# Reshaping a nanobody against a Paenibacillus DZANK-type domain

One valine on a short strand of the target offers a binder two things at once: a backbone to hydrogen-bond with and a hydrophobic side chain to lean on. The target is a DZANK-type domain-containing protein from Paenibacillus, possibly a single domain of it, and the binder is a 124-residue nanobody. All structures and effects here are computed predictions, and none has been confirmed by experiment.

Target sequence: MSDKKKEKLVCVRCGFVTDDSDNYCIDCGAPLKNKCTKKASPLHGGCSKLNKPEAKYCAACGEKTTFHVWGLL

Starting nanobody: QVQLQESGGGLVQAGGSLRLSCAASGRTDSINNYGWFRQAPGKEREFVAAIAWSSGNAYDADSVKGRFAISRDNAKNTVYLQMNSLKPEDTAVYYCAAQSRPATTLRESDYDYWGQGTQVTVSS

Predicted starting complex, target first:
């Protein structure tokens, strides 16, 4: 049993440290999580897999990752 | 490619102060973040403090907040850890570490380069 603390996130662009509940860096505006960018459509479900920070393409579906699209890689 | 050399460790009485230095050399232009970790005998290595190189954003672990301060000297490619109000439980080998690849956490697995460590011993 334990009350596990939230893990801190680090902005890959400016290094600002914040809580893991944020989606964007409040210091520089960059995304904090490297999610897949595949959007849902009437014919296919989307993908929101959280990928490794260094991933250029999603491990689940092959679409570009958020960090790739933002030029952070 | 990147070498980290710690210095400044030693023996100090409880309540005392030490300043650790970490000199970085090699291809340091890719380093985003430097950190200090420590490992006491029989324990897991734990995060102490980190500083983002370009912005100067610094973050200290709760266990040392208010007592330790990380800082940098850009011209010397050197990172410092000022340790004040030292306690016997601060006794550990202190390691300098650096992140050169995209990383979103301060876990030790996200640090690519490590120094050899410097011993800090705080006597009661």
């Amino acid at each position: 049993m334990s009350d596990k603390k939230k893990e801190k996130l680090v902005c890959v662009r400016c290094g600002f440290v914040t809580d893991d509940s944020d989606n964007y860096c409040i210091d520089c505006g960059a995304p904090l999580k490297n999610k897949c960018t595949k959007k849902a459509s009437p014919l296919h479900g989307g993908c929101s897999k959280l990928n490794k920070p260094e991933a250029k393409y999603c491990a689940a579906c092959g679409e570009k990752t958020t960090f790739h699209v933002w030029g952070l890689l | 490619q990147v070498q980290l050399q710690e210095s400044g460790g030693g023996l100090v009485q409880a309540g005392g102060s030490l300043r650790l230095s970490c000199a970085a050399s090699g291809r340091t232009d890719s380093i985003n973040n430097y950190g200090w970790f420590r490992q006491a005998p029989g324990k897991e290595r734990e995060f102490v403090a980190a500083i983002a190189w370009s912005s100067g954003n610094a973050y200290d672990a709760d266990s040392v907040k208010g007592r330790f301060a990380i800082s940098r000297d850009n011209a010397k490619n050197t990172v410092y850890l000022q340790m004040n109000s030292l306690k016997p439980e601060d006794t550990a080998v202190y390691y300098c570490a650096a992140q050169s690849r995209p990383a979103t956490t301060l876990r030790e697995s996200d640090y690519d380069y490590w120094g050899q460590g410097t011993q800090v011993t705080v006597s009661s």

Numbering is sequential along each chain, with no antibody scheme. The valine is target Val10, which pairs backbone to backbone with Thr104 in the nanobody's CDR3. Thr104 also rests on target Pro53 and Phe67, Leu106 covers target Val10 and Val17, and Arg107 forms a salt bridge with target Glu7. From CDR2, Ser55 and Asn57 hydrogen-bond to the backbone of target Cys14.

Mutations are always in the nanobody. Each design is built on and compared with the reference, the best design so far.

## Design 1: Asn57Tyr, Ala103Val, Thr104Phe

This design scores far below the starting nanobody and yields no reliable pose. It enlarges Asn57, which lay against target Phe16, and both Ala103 and Thr104 near target Val10 and Pro53. Crowding is plausible, but no single mutation can be blamed.

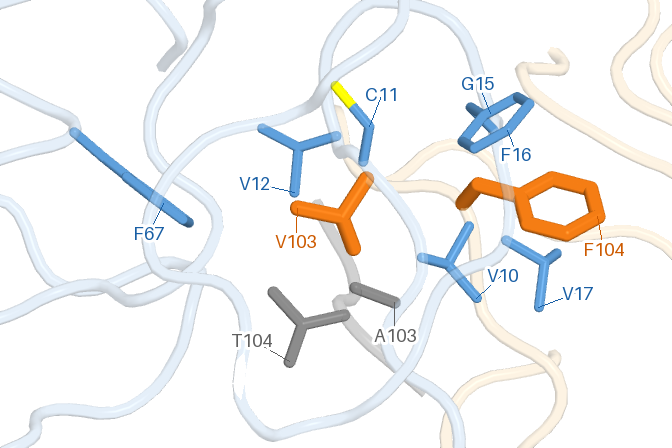
Thr104Phe and Ala103Val overlaid on the earlier pose near target Val10, Val12 and Phe67, with old side chains gray, new ones orange and target residues blue. Dashes in these pictures mark polar contacts in a single prediction; the discussion ignores those that don't recur across predictions.

## Design 2: Asn32Lys

Asn32Lys is predicted to be advantageous and becomes the reference. Neither side chain at this CDR1 position makes lasting contact with the target, so the contacts do not explain the gain.

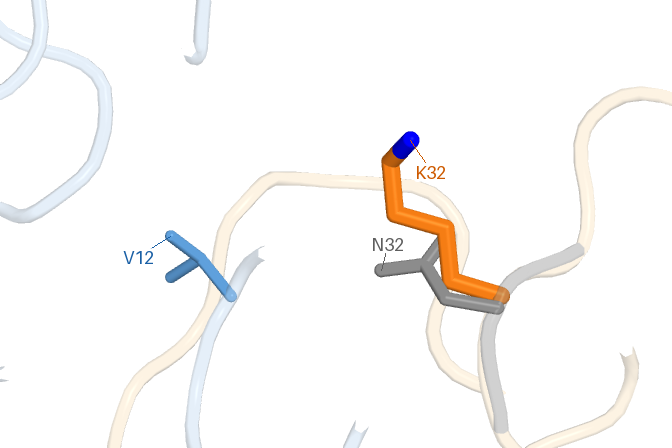
Asn32Lys with target Val12.

## Design 3: Thr104Arg, Leu106Tyr, Arg107Asp

These CDR3 mutations are predicted to be severely damaging, and the complex cannot be modelled with confidence. Aspartate replaces the salt-bridge partner of target Glu7 with a like charge, while larger, more polar residues take over the contacts with target Pro53 and Val17. Any of these could hurt.

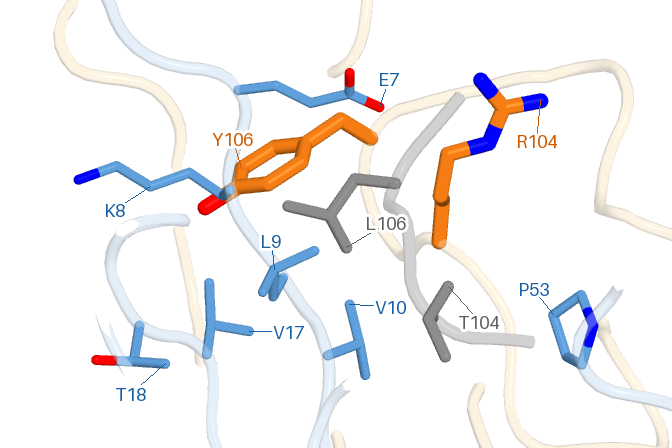
Thr104Arg and Leu106Tyr overlaid on the earlier pose near target Val10, Val17 and Pro53.

## Design 4: Leu106Ile

Leu106Ile underperforms in silico. Leucine sits against target Val10 and Val17, whereas isoleucine packs against target Lys8 instead. The two are equally large and similarly hydrophobic, so shape probably matters: branching nearer the backbone seems to fit the valines less well.

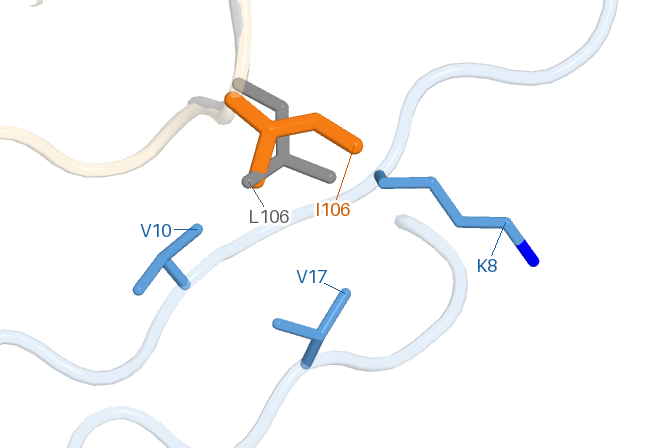
Leu106Ile with target Lys8, Val10 and Val17.

## Design 5: Asn33Gln

Asn33Gln is predicted to be tolerated, scoring about level with the reference, and is not kept. In CDR1, asparagine grazes target Val10 and Gly15, and glutamine only grazes the valine, so little changes.

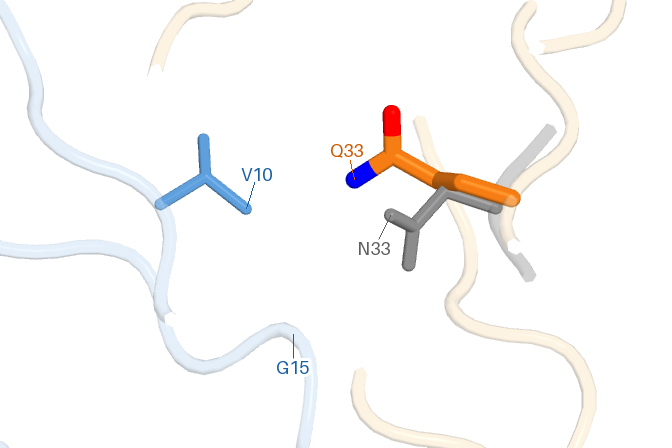
Asn33Gln with target Val10 and Gly15.

## Design 6: Asn57Arg, Thr104Tyr, Thr105Asn

The combination scores far below the reference, with no dependable pose. It removes Asn57, which in this reference hydrogen-bonds to target Asp27 as well as the Cys14 backbone, and alters two neighbouring CDR3 residues beside the target's Val10 strand. Their effects cannot be separated.

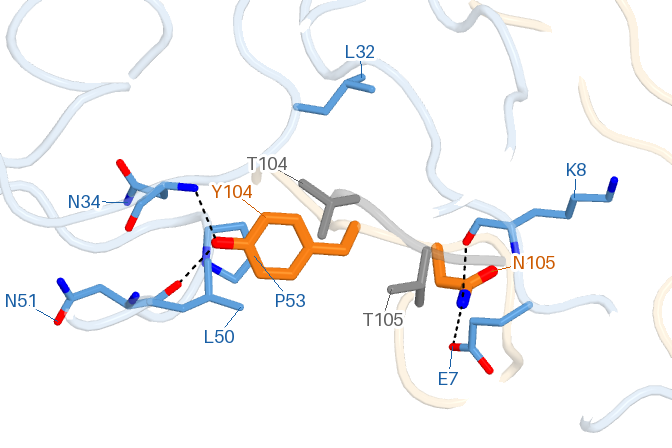
Thr104Tyr and Thr105Asn near target Glu7, Leu50 and Pro53.

## Design 7: Ser55Lys, Asn57Gly, Ala103Tyr

This set is predicted to be heavily damaging and leaves the binding mode uncertain. Both CDR2 residues that hydrogen-bond to target Cys14 are replaced, and glycine has no side chain to lay on target Phe16. Tyrosine may also be too large where Ala103 brushes target Val10, Val12 and Pro53.

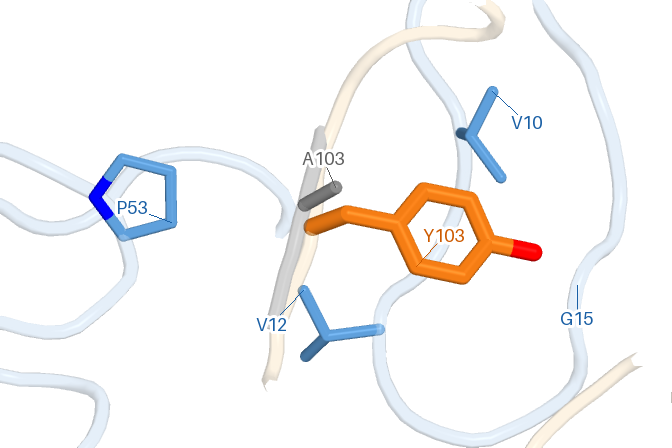
Ala103Tyr with target Val10, Val12 and Pro53.

## Design 8: Asn57Ser, Tyr59Trp, Leu106Glu

The design underperforms badly in silico, without a trustworthy pose. Serine shortens position 57, and tryptophan enlarges the ring that lay on target Lys8 and Val17. Glutamate brings a charge to the valines that Leu106 covered, which is probably costly, though not tested alone.

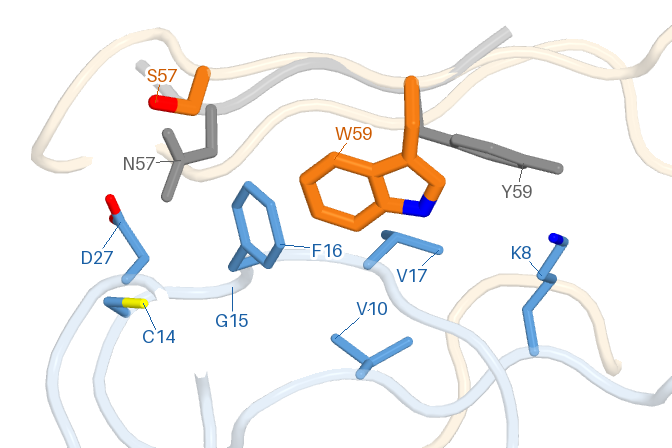
Asn57Ser and Tyr59Trp overlaid on the earlier pose near target Lys8, Phe16 and Val17.

## Design 9: Ala52Asp, Asn57Asp, Leu106Arg

Together these score far below the reference, and no convincing complex emerges. Each puts a charge where a neutral residue met target Gly15, Phe16 or the valines. Stripping water from a charged group is expensive without a partner for it, which may explain the loss.

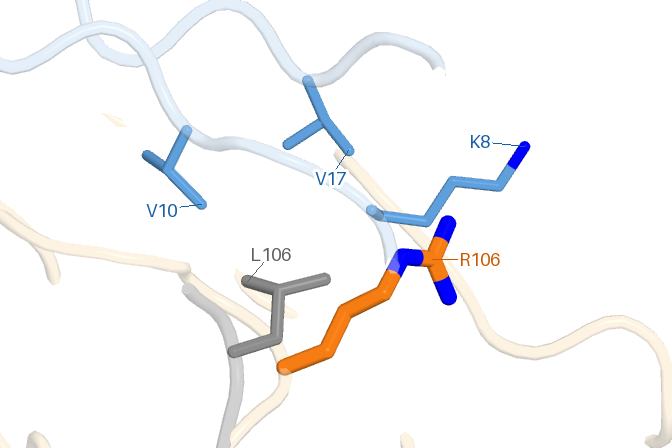
Leu106Arg overlaid on the earlier pose near target Lys8, Val10 and Val17.

## Design 10: Asn33Gln, Gln99Arg, Thr105Asn

This design outperforms the reference in silico, and all three mutations carry forward. Gln33 now hydrogen-bonds to the backbone of target Gly15. In CDR3, Arg99 reaches target Val10, whereas glutamine had no stable contact, and Asn105 only skims the target, much as threonine did.

The gain comes even though Ser55 and Asn57 lose their hydrogen bonds to target Cys14. Asn33Gln was neutral alone, so the benefit presumably needs at least one of the other mutations.

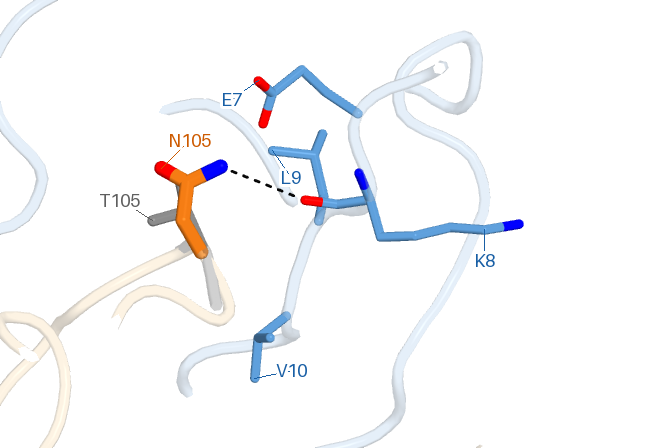
Thr105Asn with target Glu7, Lys8, Leu9 and Val10.

## Design 11: Ala52Val, Asn57Tyr, Leu106Tyr

These mutations are predicted to be strongly damaging, with no well-defined pose. All add bulk at existing contacts: Ala52 on target Gly15, Asn57 on target Phe16, and Leu106 on target Lys8, Val10 and Val17. The surface may have too little room for them together.

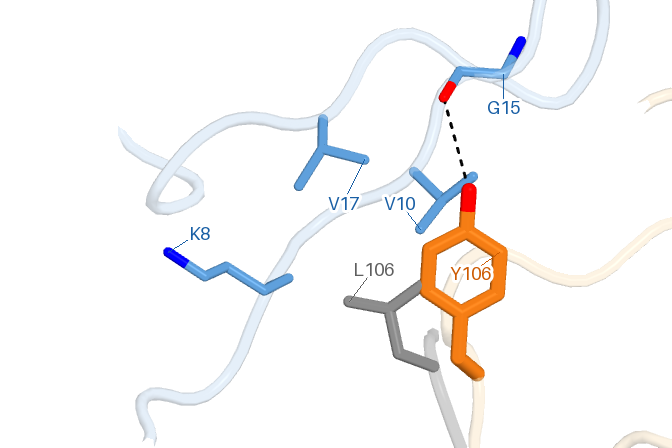
Leu106Tyr with target Lys8, Val10 and Val17.

## Design 12: Asn57Leu, Thr104Tyr, Arg107Glu

The design scores above the reference and replaces it. Tyr104 keeps threonine's backbone bond to target Val10 and its packing against Pro53 and Phe67. It also reaches target Leu9, Leu50 and Lys52 and hydrogen-bonds to the backbone of target Asn34 and Asn51, a setting that suits a ring with a polar tip.

Leu57 keeps the contact with target Phe16 using a nonpolar side chain, and position 107 is disengaged both before and after. Tyr104 is the likeliest contributor, but it is not isolated, and it did not rescue design 6.

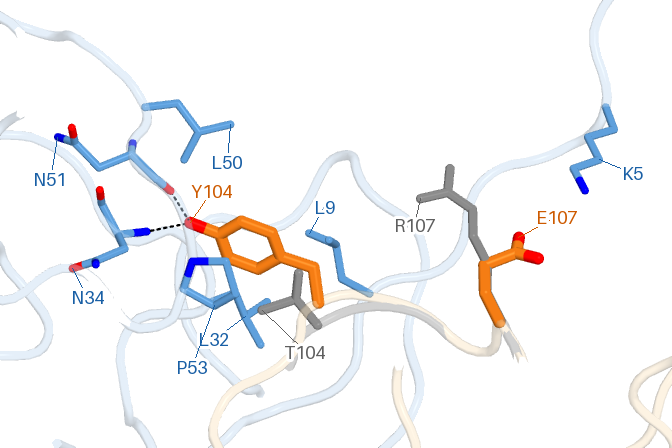
Thr104Tyr and Arg107Glu with target residues including Leu9, Asn34, Asn51 and Pro53.

## Design 13: Ser54Arg, Asn105Tyr, Glu107Arg

This trio is predicted to be advantageous and forms the new reference. Tyr105 trades asparagine's hydrogen bond to the target Lys8 backbone for packing against target Glu7 and Leu9. The restored Arg107 lies along that glutamate and forms a salt bridge with it, while Arg54 in CDR2 loses serine's faint touch on target Cys14. The gain probably comes from the CDR3 pair.

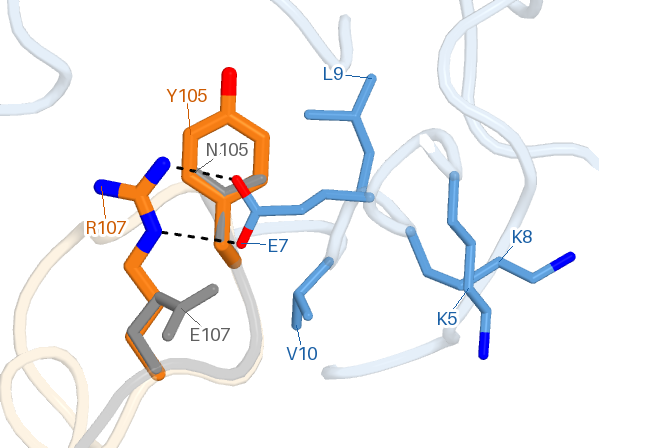
Asn105Tyr and Glu107Arg with target Glu7, Lys8 and Leu9.

## Design 14: Ala52His, Arg99Val, Leu106Phe

The result scores far below the reference. Phe106 still covers target Val10 and Val17, and His52 touches target Cys14 as well as Gly15. Ser55 regains its bond to target Cys14, and Pro102 picks up target Glu54.

However, Val99 no longer reaches target Val10, and Gln33 loses its bond to target Gly15. These losses may outweigh the additions, as in a mirror image of design 10.

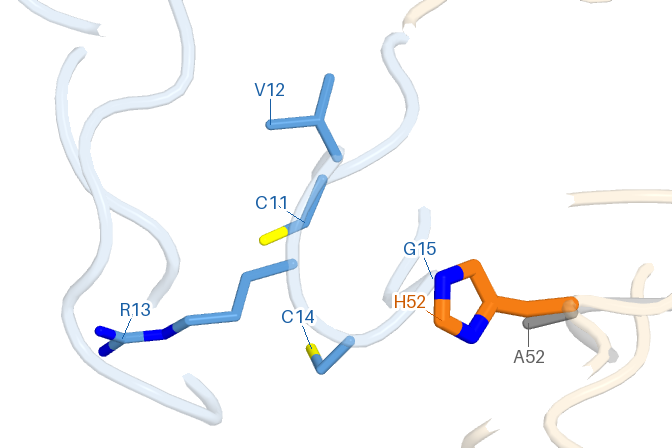
Ala52His near target Cys14 and Gly15, with the old binder overlaid on the new pose.

## Design 15: Tyr59Arg, Arg99Thr, Tyr105Leu

This design underperforms sharply in silico and cannot be placed reliably on the target. It removes the rings lying on target Lys8 and Val17 (Tyr59) and on target Glu7 and Leu9 (Tyr105), and shortens the side chain that reached target Val10. Lost packing is a reasonable guess.

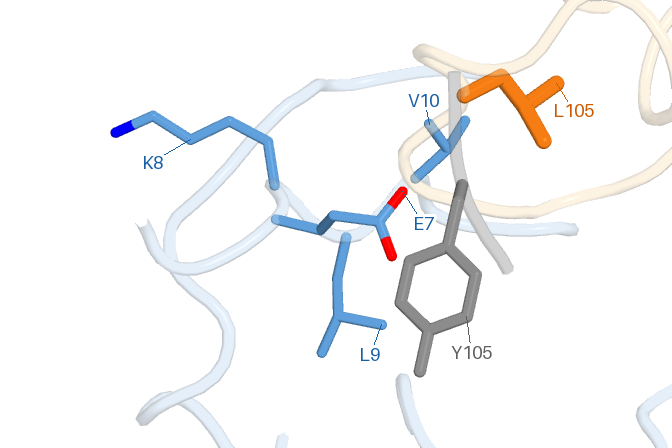
Tyr105Leu overlaid on the earlier pose near target Glu7 and Leu9.

## Design 16: Ala103Tyr, Tyr104His, Leu106Glu

The set is predicted to be very damaging, leaving no credible pose. Histidine is probably too short to reproduce the bonds of Tyr104 to target Asn34 and Asn51. The other two mutations, both beside target Val10, also appeared in earlier poor designs, so the cause stays ambiguous.

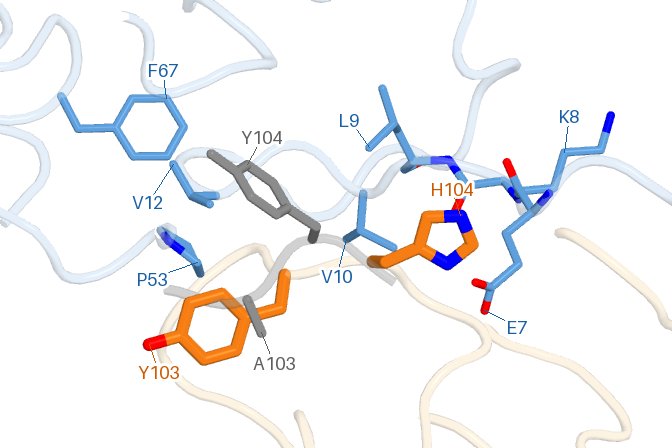
Tyr104His and Ala103Tyr overlaid on the earlier pose near target Val10, Pro53 and Phe67.

## Design 17: Gln33Asn, Leu57Asn, Tyr104Thr

These reversions to the starting residues score far below the reference. Asn33 keeps the bond to target Gly15 and adds packing on Val10, while Asn57 stays on target Phe16 and bonds to the Val17 backbone. Thr104 retains only target Val10, Pro53 and Phe67, and Pro102 slips off target Val12. With the other two positions still engaged, the missing tyrosine is the most plausible cause.

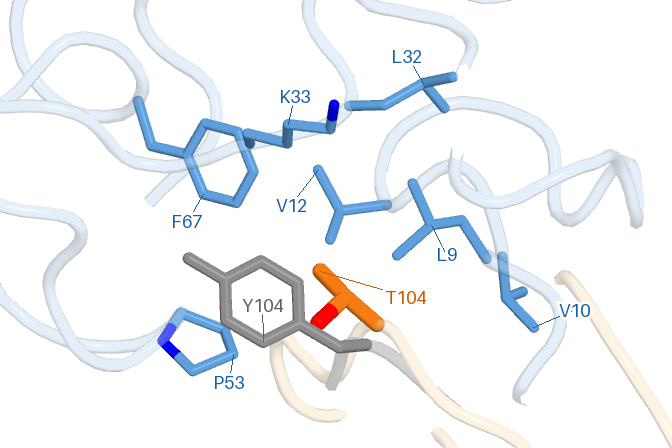
Tyr104Thr with target Leu9, Val10, Lys33, Pro53 and Phe67.

## The final design

Design 13 is the best overall, scoring far above the start with a confidently predicted interface. It carries Asn32Lys, Asn33Gln, Ser54Arg, Asn57Leu, Gln99Arg, Thr104Tyr and Thr105Tyr.

Final nanobody: QVQLQESGGGLVQAGGSLRLSCAASGRTDSIKQYGWFRQAPGKEREFVAAIAWRSGLAYDADSVKGRFAISRDNAKNTVYLQMNSLKPEDTAVYYCAARSRPAYYLRESDYDYWGQGTQVTVSS

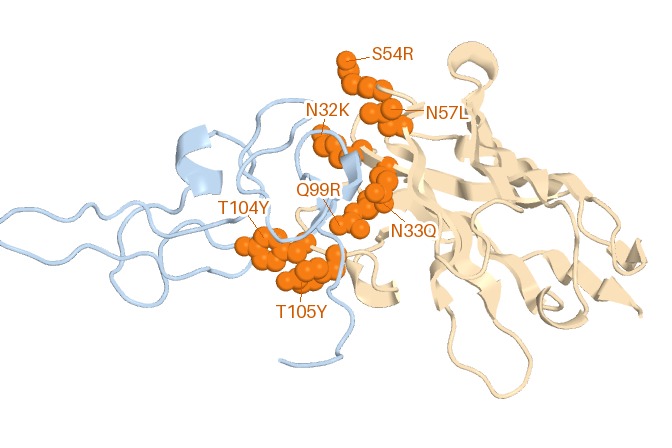
The final complex, with the target pale blue, the nanobody pale orange and side chains that differ from the start as orange spheres.

## What this target wants from a binder

The predictions favor a CDR3 that pairs with the backbone of target Val10 at position 104 and places a tyrosine there, its ring against target Leu9, Leu50, Pro53 and Phe67 and its polar tip available for backbone hydrogen bonds. Around it they favor leucine at 106 on target Val10 and Val17, a long side chain at 99 reaching Val10, and Tyr105 and Arg107 at target Glu7. Pro102, never mutated, covers target Val12, Pro53 and Leu73.

Outside CDR3, the best model has a small residue at 52 and a hydrogen-bonding amide at 33 facing target Gly15, Leu57 on target Phe16, and Tyr59 on target Lys8 and Val17. Framework Asp62 forms a salt bridge with target Lys5. Hydrogen bonds to target Cys14 appear dispensable.

The predictions argue against isoleucine at 106 and, less directly, against charges or aromatic rings there, larger residues at 52 or 103, and short ones at 99. Apart from isoleucine, these were tested only in combination, so the warnings are tentative.